# Editing a nanobody against a helix-turn-helix regulator

The starting design is a nanobody (VHH) modelled against a helix-turn-helix transcriptional regulator from Eubacteriales, possibly one domain of it.

Target: MQYIETHYGEPVSLEVLSRSANISKSECLRCFKAALQTTPYQYLTGYRLSKAAALLENTDLPITQVADRVGFSQLSHFGKQFKEKTGITPSQYRKKSCGSCF

Starting binder: QVQLVESGGGVVQAGGSLRLSCAASGSLSDINVVAWYRQAPGNVRRLVAAIDLIFNTPNYEDSVRGRFTISRDNAENTVSLQMNSLKPEDTAIYYCNVVRIDPRTGRRYNSWGQGTQVTVSS

The two are predicted to dock like this:
């Protein structure tokens, strides 16, 4: 359930983290890096690709819908990022992970 | 909204151990990060430890590294903080924090527990 007060549903950012934890921006960045060991952009990209892999394994959604569902606005960018992370294309990933595709 | 229940706080002698637990009302599979923060009297709330449930990566603030261990238990749907070699400086209210991220929008959602007191006597 979403909490609809301030800061719920806001993009991942240093300022949002700072306000939520009642700490300075510099301390907030340190906490973010300590908690996640990465930048907000790198974390989000990795998370999106992880969710995409799960969708490719568990659904028949078209590759275009997988990309859209996980937040990539451009299919070519999704394909490139996915291949960089996993070593293979989204289509190849689905085929490899599907034991009985119809 | 995820509901959080912390447990395991209390009073312990220096050198002793405590185990904090954070239980979430939903599945841990919907959660990106569980973190423990602490707040000593007169101070700001500071990160102690966090675990990334997507990539299963624990992280620690330098002053607790080697003494504290954060871990998940999927069977019990909990995240625990094992605190060993406790020092008076560890005395604080400990808060569980849960972070969810919507992959489509990139938006972050935070939930906080009520806090549990840990007191370390010298």
């Amino acid at each position: 359930m979403q909490y609809i007060e301030t800061h719920y549903g806001e993009p991942v950012s240093l300022e949002v983290l700072s306000r939520s934890a009642n700490i300075s921006k510099s301390e907030c960045l340190r906490c973010f890096k300590a908690a996640l060991q990465t930048t907000p952009y790198q974390y989000l990209t990795g998370y999106r690709l992880s969710k995409a892999a799960a969708l490719l394994e568990n659904t028949d959604l078209p590759i275009t819908q997988v990309a859209d569902r996980v937040g990539f606005s451009q299919l070519s960018h999704f394909g490139k990022q996915f291949k960089e992370k996993t070593g293979i294309t989204p289509s190849q990933y689905r085929k490899k992970s599907c034991g009985s595709c119809f | 909204q995820v509901q959080l229940v912390e447990s395991g706080g209390g009073v312990v002698q220096a050198g002793g151990s405590l185990r904090l637990s954070c239980a979430a009302s939903g599945s841990l599979s919907d959660i990106n990060v569980v973190a423990w923060y602490r707040q000593a009297p007169g101070n700001v709330r500071r990160l102690v430890a966090a675990i990334d449930l997507i990539f299963n990566t624990p992280n620690y603030e330098d002053s607790v590294r080697g003494r504290f261990t954060i871990s998940r238990d999927n069977a019990e749907n909990t995240v625990s903080l094992q605190m060993n070699s406790l020092k008076p400086e560890d005395t604080a209210i400990y808060y569980c924090n849960v972070v969810r991220i919507d992959p489509r929008t990139g938006r972050r959602y935070n939930s906080w527990g009520q806090g549990t007191q840990v007191t370390v006597s010298s």

All structures and outcomes here are computed predictions, not laboratory measurements. Numbering is sequential along each chain, not by an antibody scheme.

The binder's Asn32 in CDR1 and Asp52, Ile54 and Phe55 in CDR2 gather around the target helix bearing Tyr43 and Tyr47. Framework Leu47 rests on target Ala34 and Ala35, while CDR3 reaches target Val12, Phe32 and Arg48. Each trial edits the incumbent, the best design so far.

## Trial 1: G106K

Gly106 in CDR3 grazes target Glu10, Pro11, Val12, Leu44 and Arg48. Relative to the incumbent, G106K makes a far poorer predicted binder and is dropped. No reliable pose emerges; lysine may need more room than this spot offers.

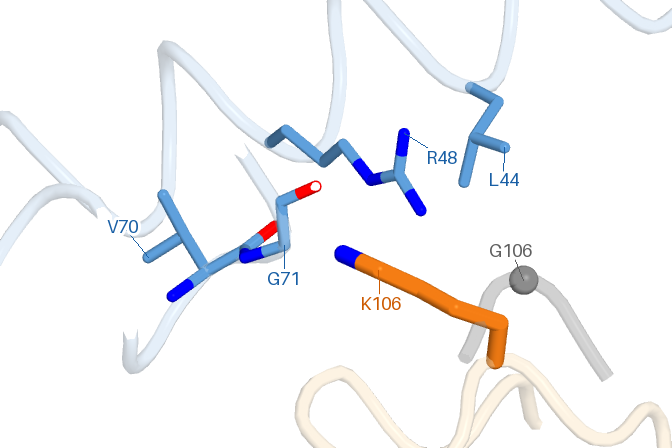
G106K laid onto the earlier pose, with the old residue gray, the new one orange and target Leu44, Arg48 and Val70 blue. These views use one predicted model apiece and draw its polar contacts as dashes; some don't hold up in repeat predictions, and the text doesn't count them.

## Trial 2: F55N

Phe55 in CDR2 lies against target Tyr43 and Gly46. For F55N, the predicted outcome is a large loss of affinity, so Phe55 stays. The variant cannot be placed confidently. A small polar amide probably cannot replace the ring's packing against the helix.

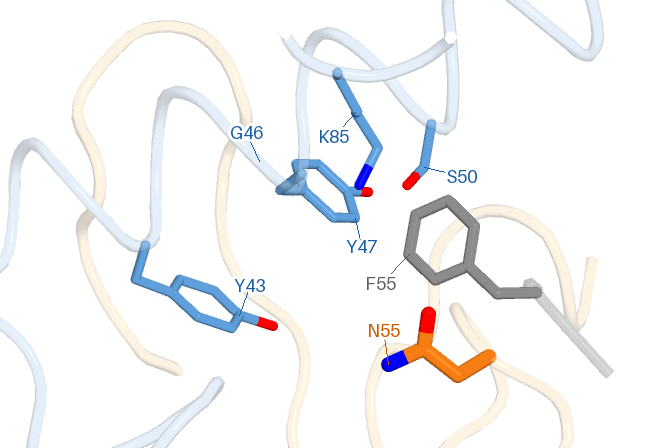
F55N with target Tyr43, Gly46 and Tyr47.

## Trial 3: I54G/R104K

Ile54 in CDR2 touches target Tyr47; Arg104 in CDR3 meets target Arg69 and hydrogen-bonds through its backbone to target Arg48. The pair pushes predicted binding downward and is discarded. The pose is uncertain. Lost hydrophobic packing is plausible, but neither edit is isolated.

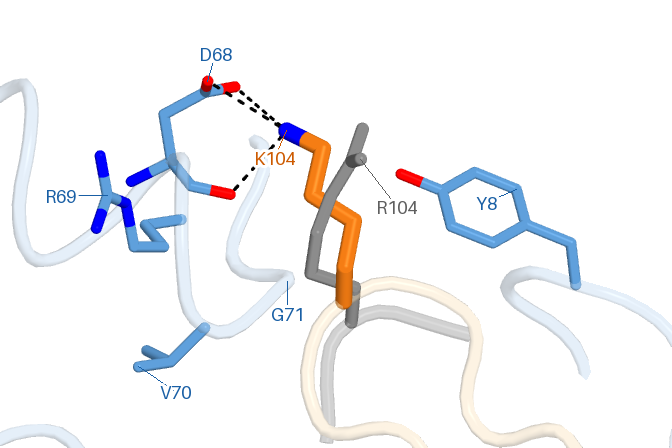
R104K with target Asp68, Arg69 and Val70.

## Trial 4: D52Y/R104A

Asp52 in CDR2 hydrogen-bonds to target Tyr43, and binder Arg104 contacts target Arg48 and Arg69. These edits make a poorer predicted binder, and the incumbent stands. Without a dependable pose, removal of the aspartate's hydrogen bond is only a possible cause.

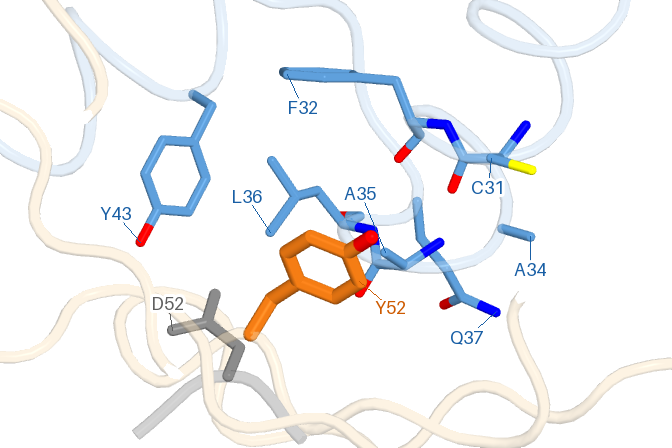
D52Y laid onto the earlier pose, with target Ala35, Leu36 and Tyr43.

## Trial 5: R108I/N110M

In CDR3, Arg108 lies on target Val12, Leu17 and Phe32, while Asn110 only brushes target Ser20. The predicted outcome is a large gain of affinity, and the variant becomes the incumbent.

The pose shifts. Ile108 contacts target Val12, Leu14 and Phe32, and Met110 contacts target Leu14, Cys28 and Phe32. Their backbones pair with the target strand at Ser13, Glu15 and Leu17. Framework Tyr37, Val44 and Arg45 join the interface, though binder Asn32 loses its hydrogen bond to target Tyr43. Nonpolar side chains likely suit this hydrophobic patch and let CDR3 settle alongside the strand.

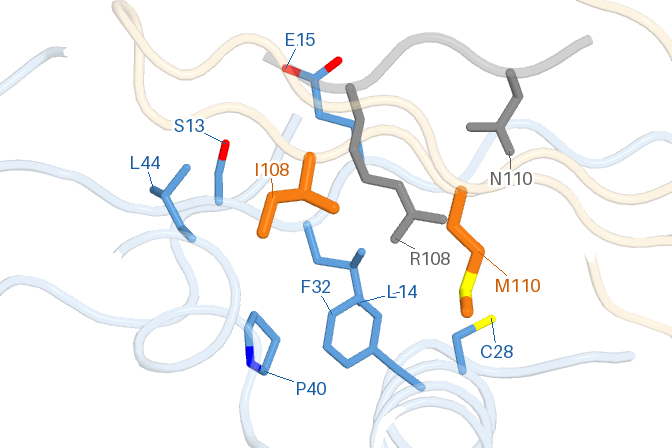
R108I/N110M with target Leu14, Cys28 and Phe32.

## Trial 6: P103V/Y109V

In CDR3, Pro103 touches target Tyr47, its backbone bonding to target Arg48; Tyr109 covers target Glu15 and Leu17. The edits push predicted binding upward, and both carry forward. Val103 keeps those contacts and adds packing against target Arg48, Lys51 and Val70, while Val109 retains target Leu17. The broader fit of Val103 may help, though its share is unknown.

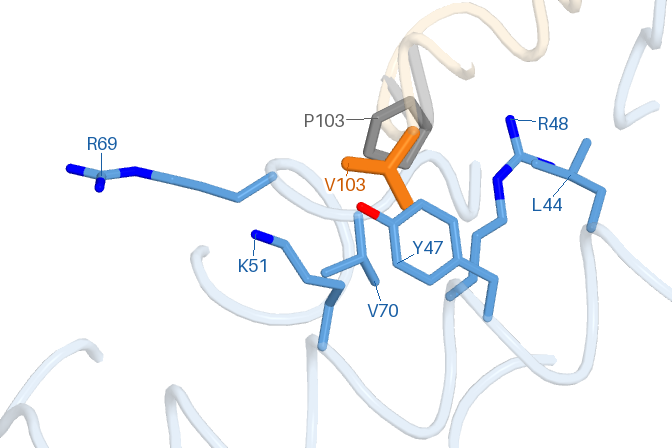
P103V with target Tyr47, Arg48, Lys51 and Val70.

## Trial 7: A50L/R104K

Ala50 in CDR2 sits on target Ala35, and binder Arg104 now forms a salt bridge with target Asp68. The pair makes a poorer predicted binder and is dropped. Both contacts survive, but the pose moves and framework Tyr37 leaves target Cys31. The bulkier leucine may be displacing the binder.

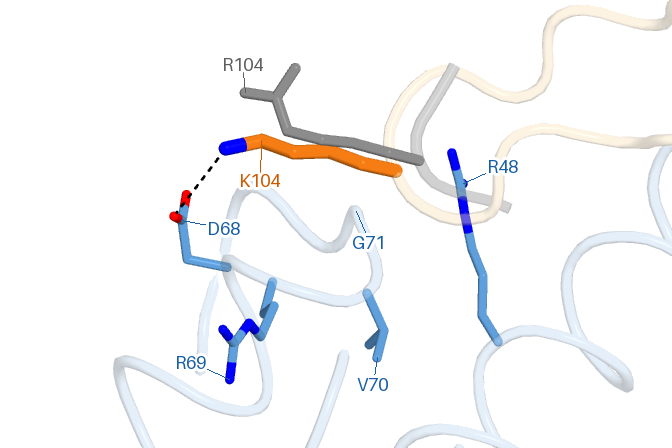
R104K with target Arg48, Asp68 and Arg69.

## Trial 8: V99F/G106M

In CDR3, Val99 skims target Phe32, and Gly106 shares a backbone hydrogen bond with target Ser13. The predicted outcome is a large loss of affinity; neither edit is kept. Phe99 reaches target Phe32 and Leu36, and Met106 meets target Val12, Leu44 and Arg48, but binder Val33 loses target Leu36. The added bulk may crowd an already close fit.

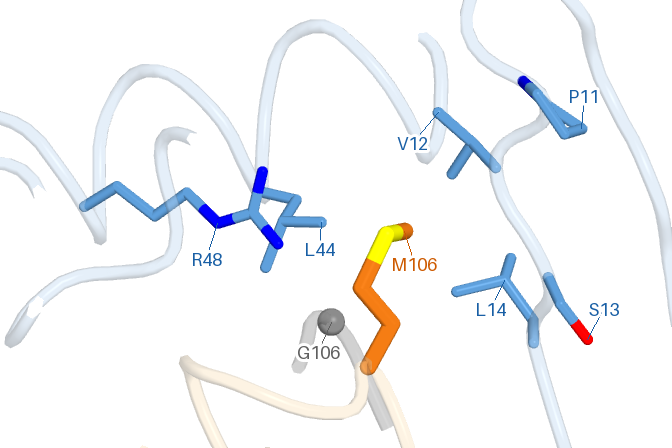
G106M with target Val12, Leu44 and Arg48.

## Trial 9: R107V

Arg107 in CDR3 forms a salt bridge with target Glu15. R107V leaves predicted binding essentially where it is, and the incumbent stands. Valine rests against the same glutamate, suggesting that packing can substitute for the charge pair.

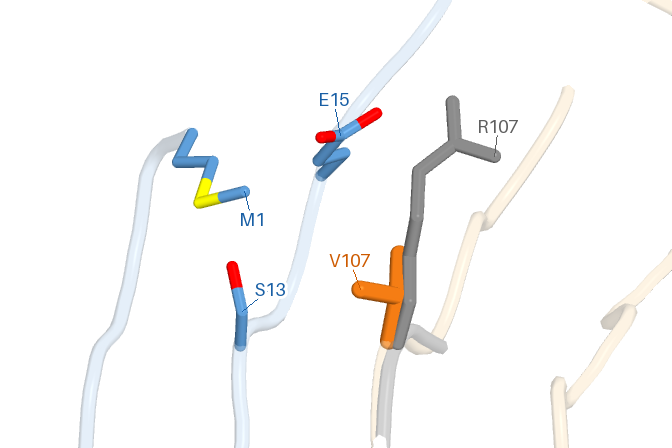
R107V with target Ser13 and Glu15.

## Trial 10: N32V/R104N

Asn32 in CDR1 touches target Tyr47, and binder Arg104 engages target Arg48 and Asp68. The edits make an equivalent predicted binder and are not adopted. Val32 contacts target Tyr43 and Tyr47, while Asn104 hydrogen-bonds to the backbone of target Asp68 and Arg69. These contacts may offset the lost salt bridge.

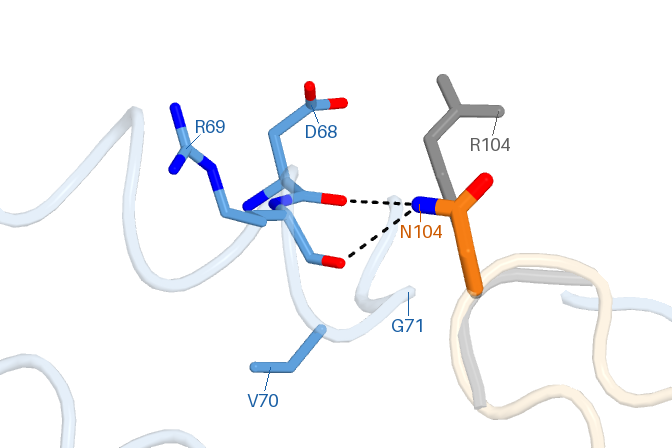
R104N with target Asp68 and Arg69.

## Trial 11: I54Q/S111G

Binder Ile54 leans on target Tyr47, and Ser111 in CDR3 scarcely reaches target Leu17. The predicted outcome is no appreciable change in affinity, so the incumbent remains. Gln54 still meets the tyrosine and Gly111 stays peripheral, which probably explains the tolerance.

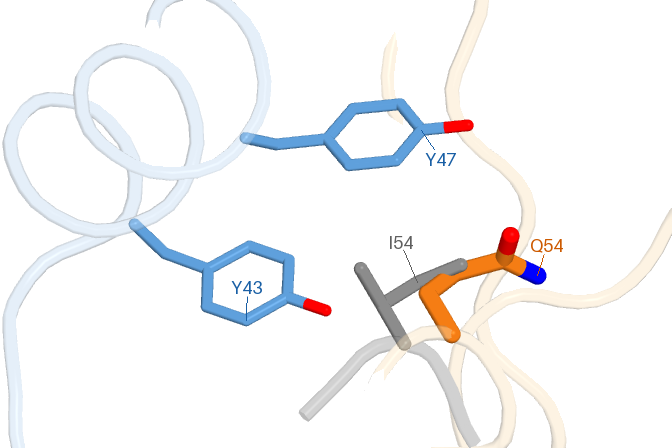
I54Q with target Tyr43 and Tyr47.

## Trial 12: R100K/G106R

In CDR3, Arg100 has no persistent target contact, while Gly106 pairs with the backbone of target Ser13. The edits push predicted binding downward and are discarded. Lys100 remains unengaged. Arg106 gains a salt bridge with target Glu10 but presses against target Leu44 and Arg48, where crowding and like-charge repulsion may outweigh it.

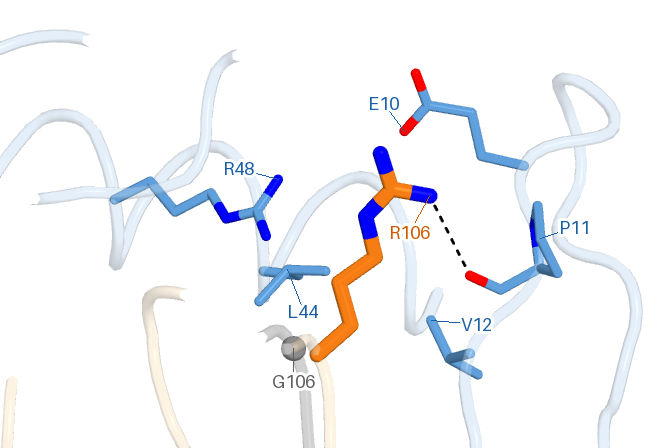
G106R with target Glu10, Leu44 and Arg48.

## Trial 13: M110R

Binder Met110 nestles among target Leu14, Cys28 and Phe32, its backbone paired with the target strand. M110R makes a far poorer predicted binder, so methionine stays. Arg110 makes only glancing contacts, its strand pairing is gone, and the shifted framework loses contacts with target Arg30 and Cys31. This single edit suggests that the position is a nonpolar anchor ill suited to charge.

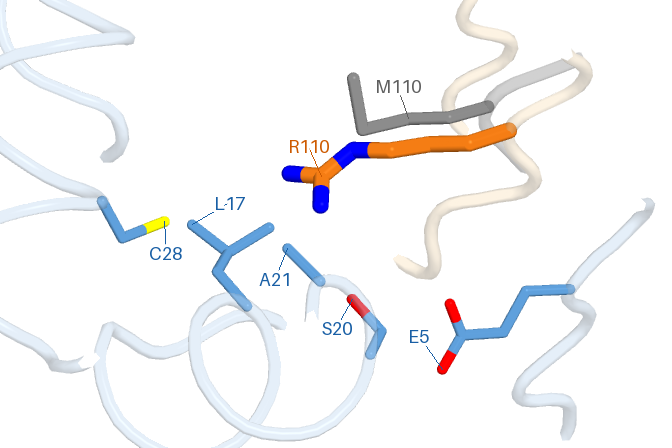
M110R with target Leu17, Ser20 and Cys28, the old binder laid onto the new pose.

## Trial 14: I101V

Ile101 in CDR3 sits against target Tyr43 and Tyr47. For I101V, the predicted outcome is a gain of affinity, giving a new incumbent. Valine touches the same tyrosines with one less carbon, so the contacts do not explain the gain.

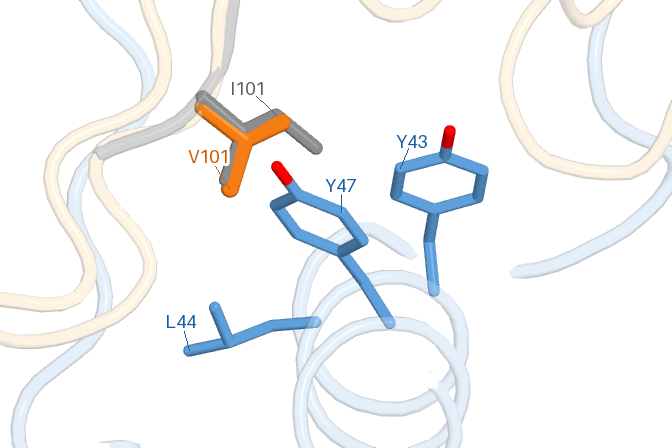
I101V with target Tyr43, Leu44 and Tyr47.

## Trial 15: G106D/I108V

Binder Gly106 and Ile108 both pair with the target strand, and Ile108 touches target Val12, Leu14 and Pro40. The edits push predicted binding sharply downward and are dropped. Asp106 forms a salt bridge with target Arg48 but approaches the like-charged target Glu10, and binder Arg104 loses its backbone bond to that arginine. Val108 trades target Val12 for Phe32. Either edit could contribute.

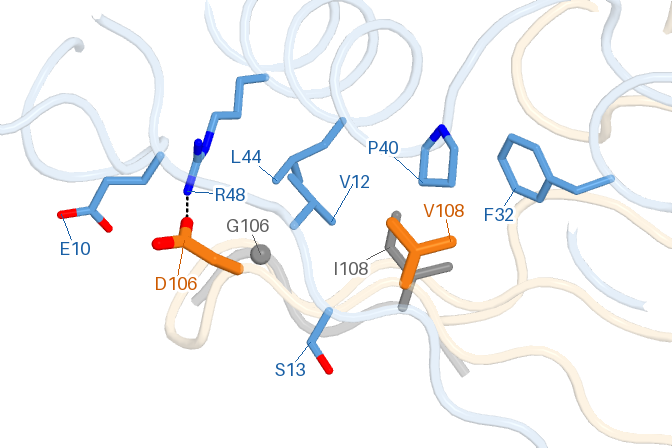
G106D/I108V with target Glu10, Val12, Phe32 and Arg48.

## Trial 16: V33I/I54L

Val33 in CDR1 contacts target Leu36, and binder Ile54 contacts target Tyr47. The pair makes a poorer predicted binder, and the incumbent holds. Both contacts persist, and Ile33 now reaches target Tyr43 as binder Phe55 loses it. Even conservative edits may disturb the packing around this ring.

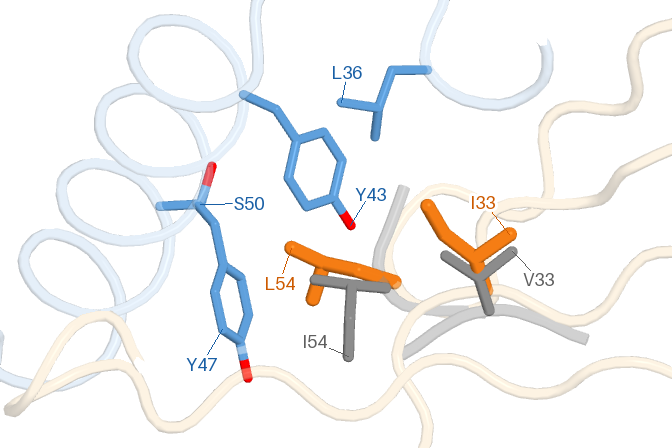
V33I/I54L with target Leu36, Tyr43 and Tyr47.

## Trial 17: V101T/R107G

Binder Val101 touches target Tyr43 and Tyr47, while binder Arg107 pairs with target Glu15. The predicted outcome is a large loss of affinity; neither edit is kept. Thr101 retains both tyrosines, but Gly107 only grazes target Ser13, and binder Phe55 leaves target Tyr43. A hydroxyl in a nonpolar contact, a more flexible loop, or both may be responsible.

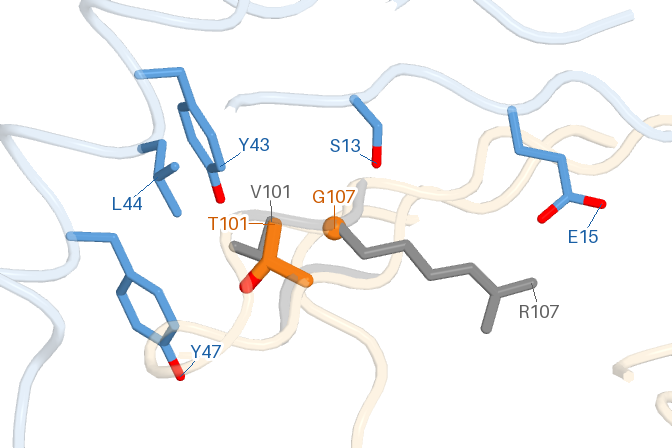
V101T/R107G with target Ser13, Glu15, Tyr43 and Tyr47.

## Trial 18: F55L/R107K

Binder Phe55 rests on target Tyr43 and Ser50, and binder Arg107 bridges to target Glu15. The edits push predicted binding downward and are discarded. Lys107 preserves the salt bridge, but Leu55 finds no lasting contact and binder Asp52 loses target Tyr43. The missing aromatic ring is the likelier cause.

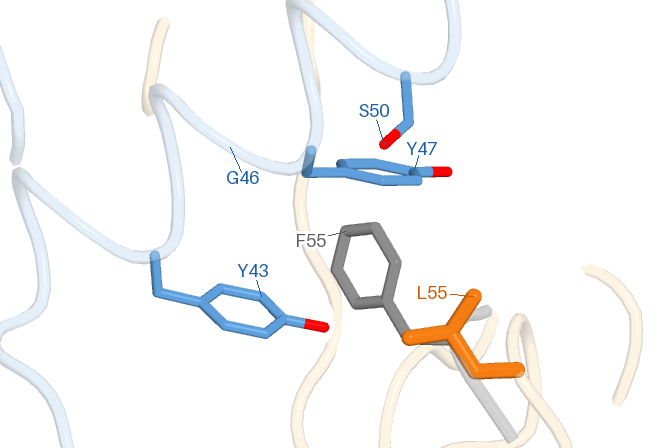
F55L with target Tyr43, Gly46 and Ser50.

## The final design

The best design is the incumbent from trial 14, carrying I101V/P103V/R108I/Y109V/N110M. It is predicted to bind far better than the start, with a confidently modelled interface.

Final binder: QVQLVESGGGVVQAGGSLRLSCAASGSLSDINVVAWYRQAPGNVRRLVAAIDLIFNTPNYEDSVRGRFTISRDNAENTVSLQMNSLKPEDTAIYYCNVVRVDVRTGRIVMSWGQGTQVTVSS

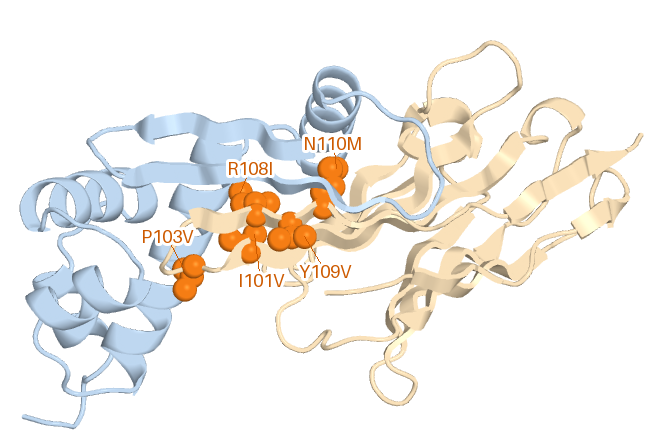
The final complex, target pale blue and binder pale orange, with side chains that differ from the start as orange spheres.

## What this target wants

The predictions favor a CDR3 that pairs its backbone with the target strand from Ser13 to Leu17 and places nonpolar Ile108 and Met110 on the adjoining hydrophobic surface. Against the target's Tyr43 and Tyr47 helix, they favor aromatic Phe55 and compact Val101, supported by Val103 packing and an Asp52 hydrogen bond.

Some binder positions allow alternatives: valine at 107 and, within paired edits, glutamine at 54 and asparagine at 104. The salt bridges at 104 and 107 thus look replaceable.

The predictions argue against arginine at binder position 110, removing the ring at 55 and, less certainly, extra bulk at 50 or 99. They also favor keeping Gly106: every variant replacing it fares worse, even with new salt bridges, although only lysine is tested alone.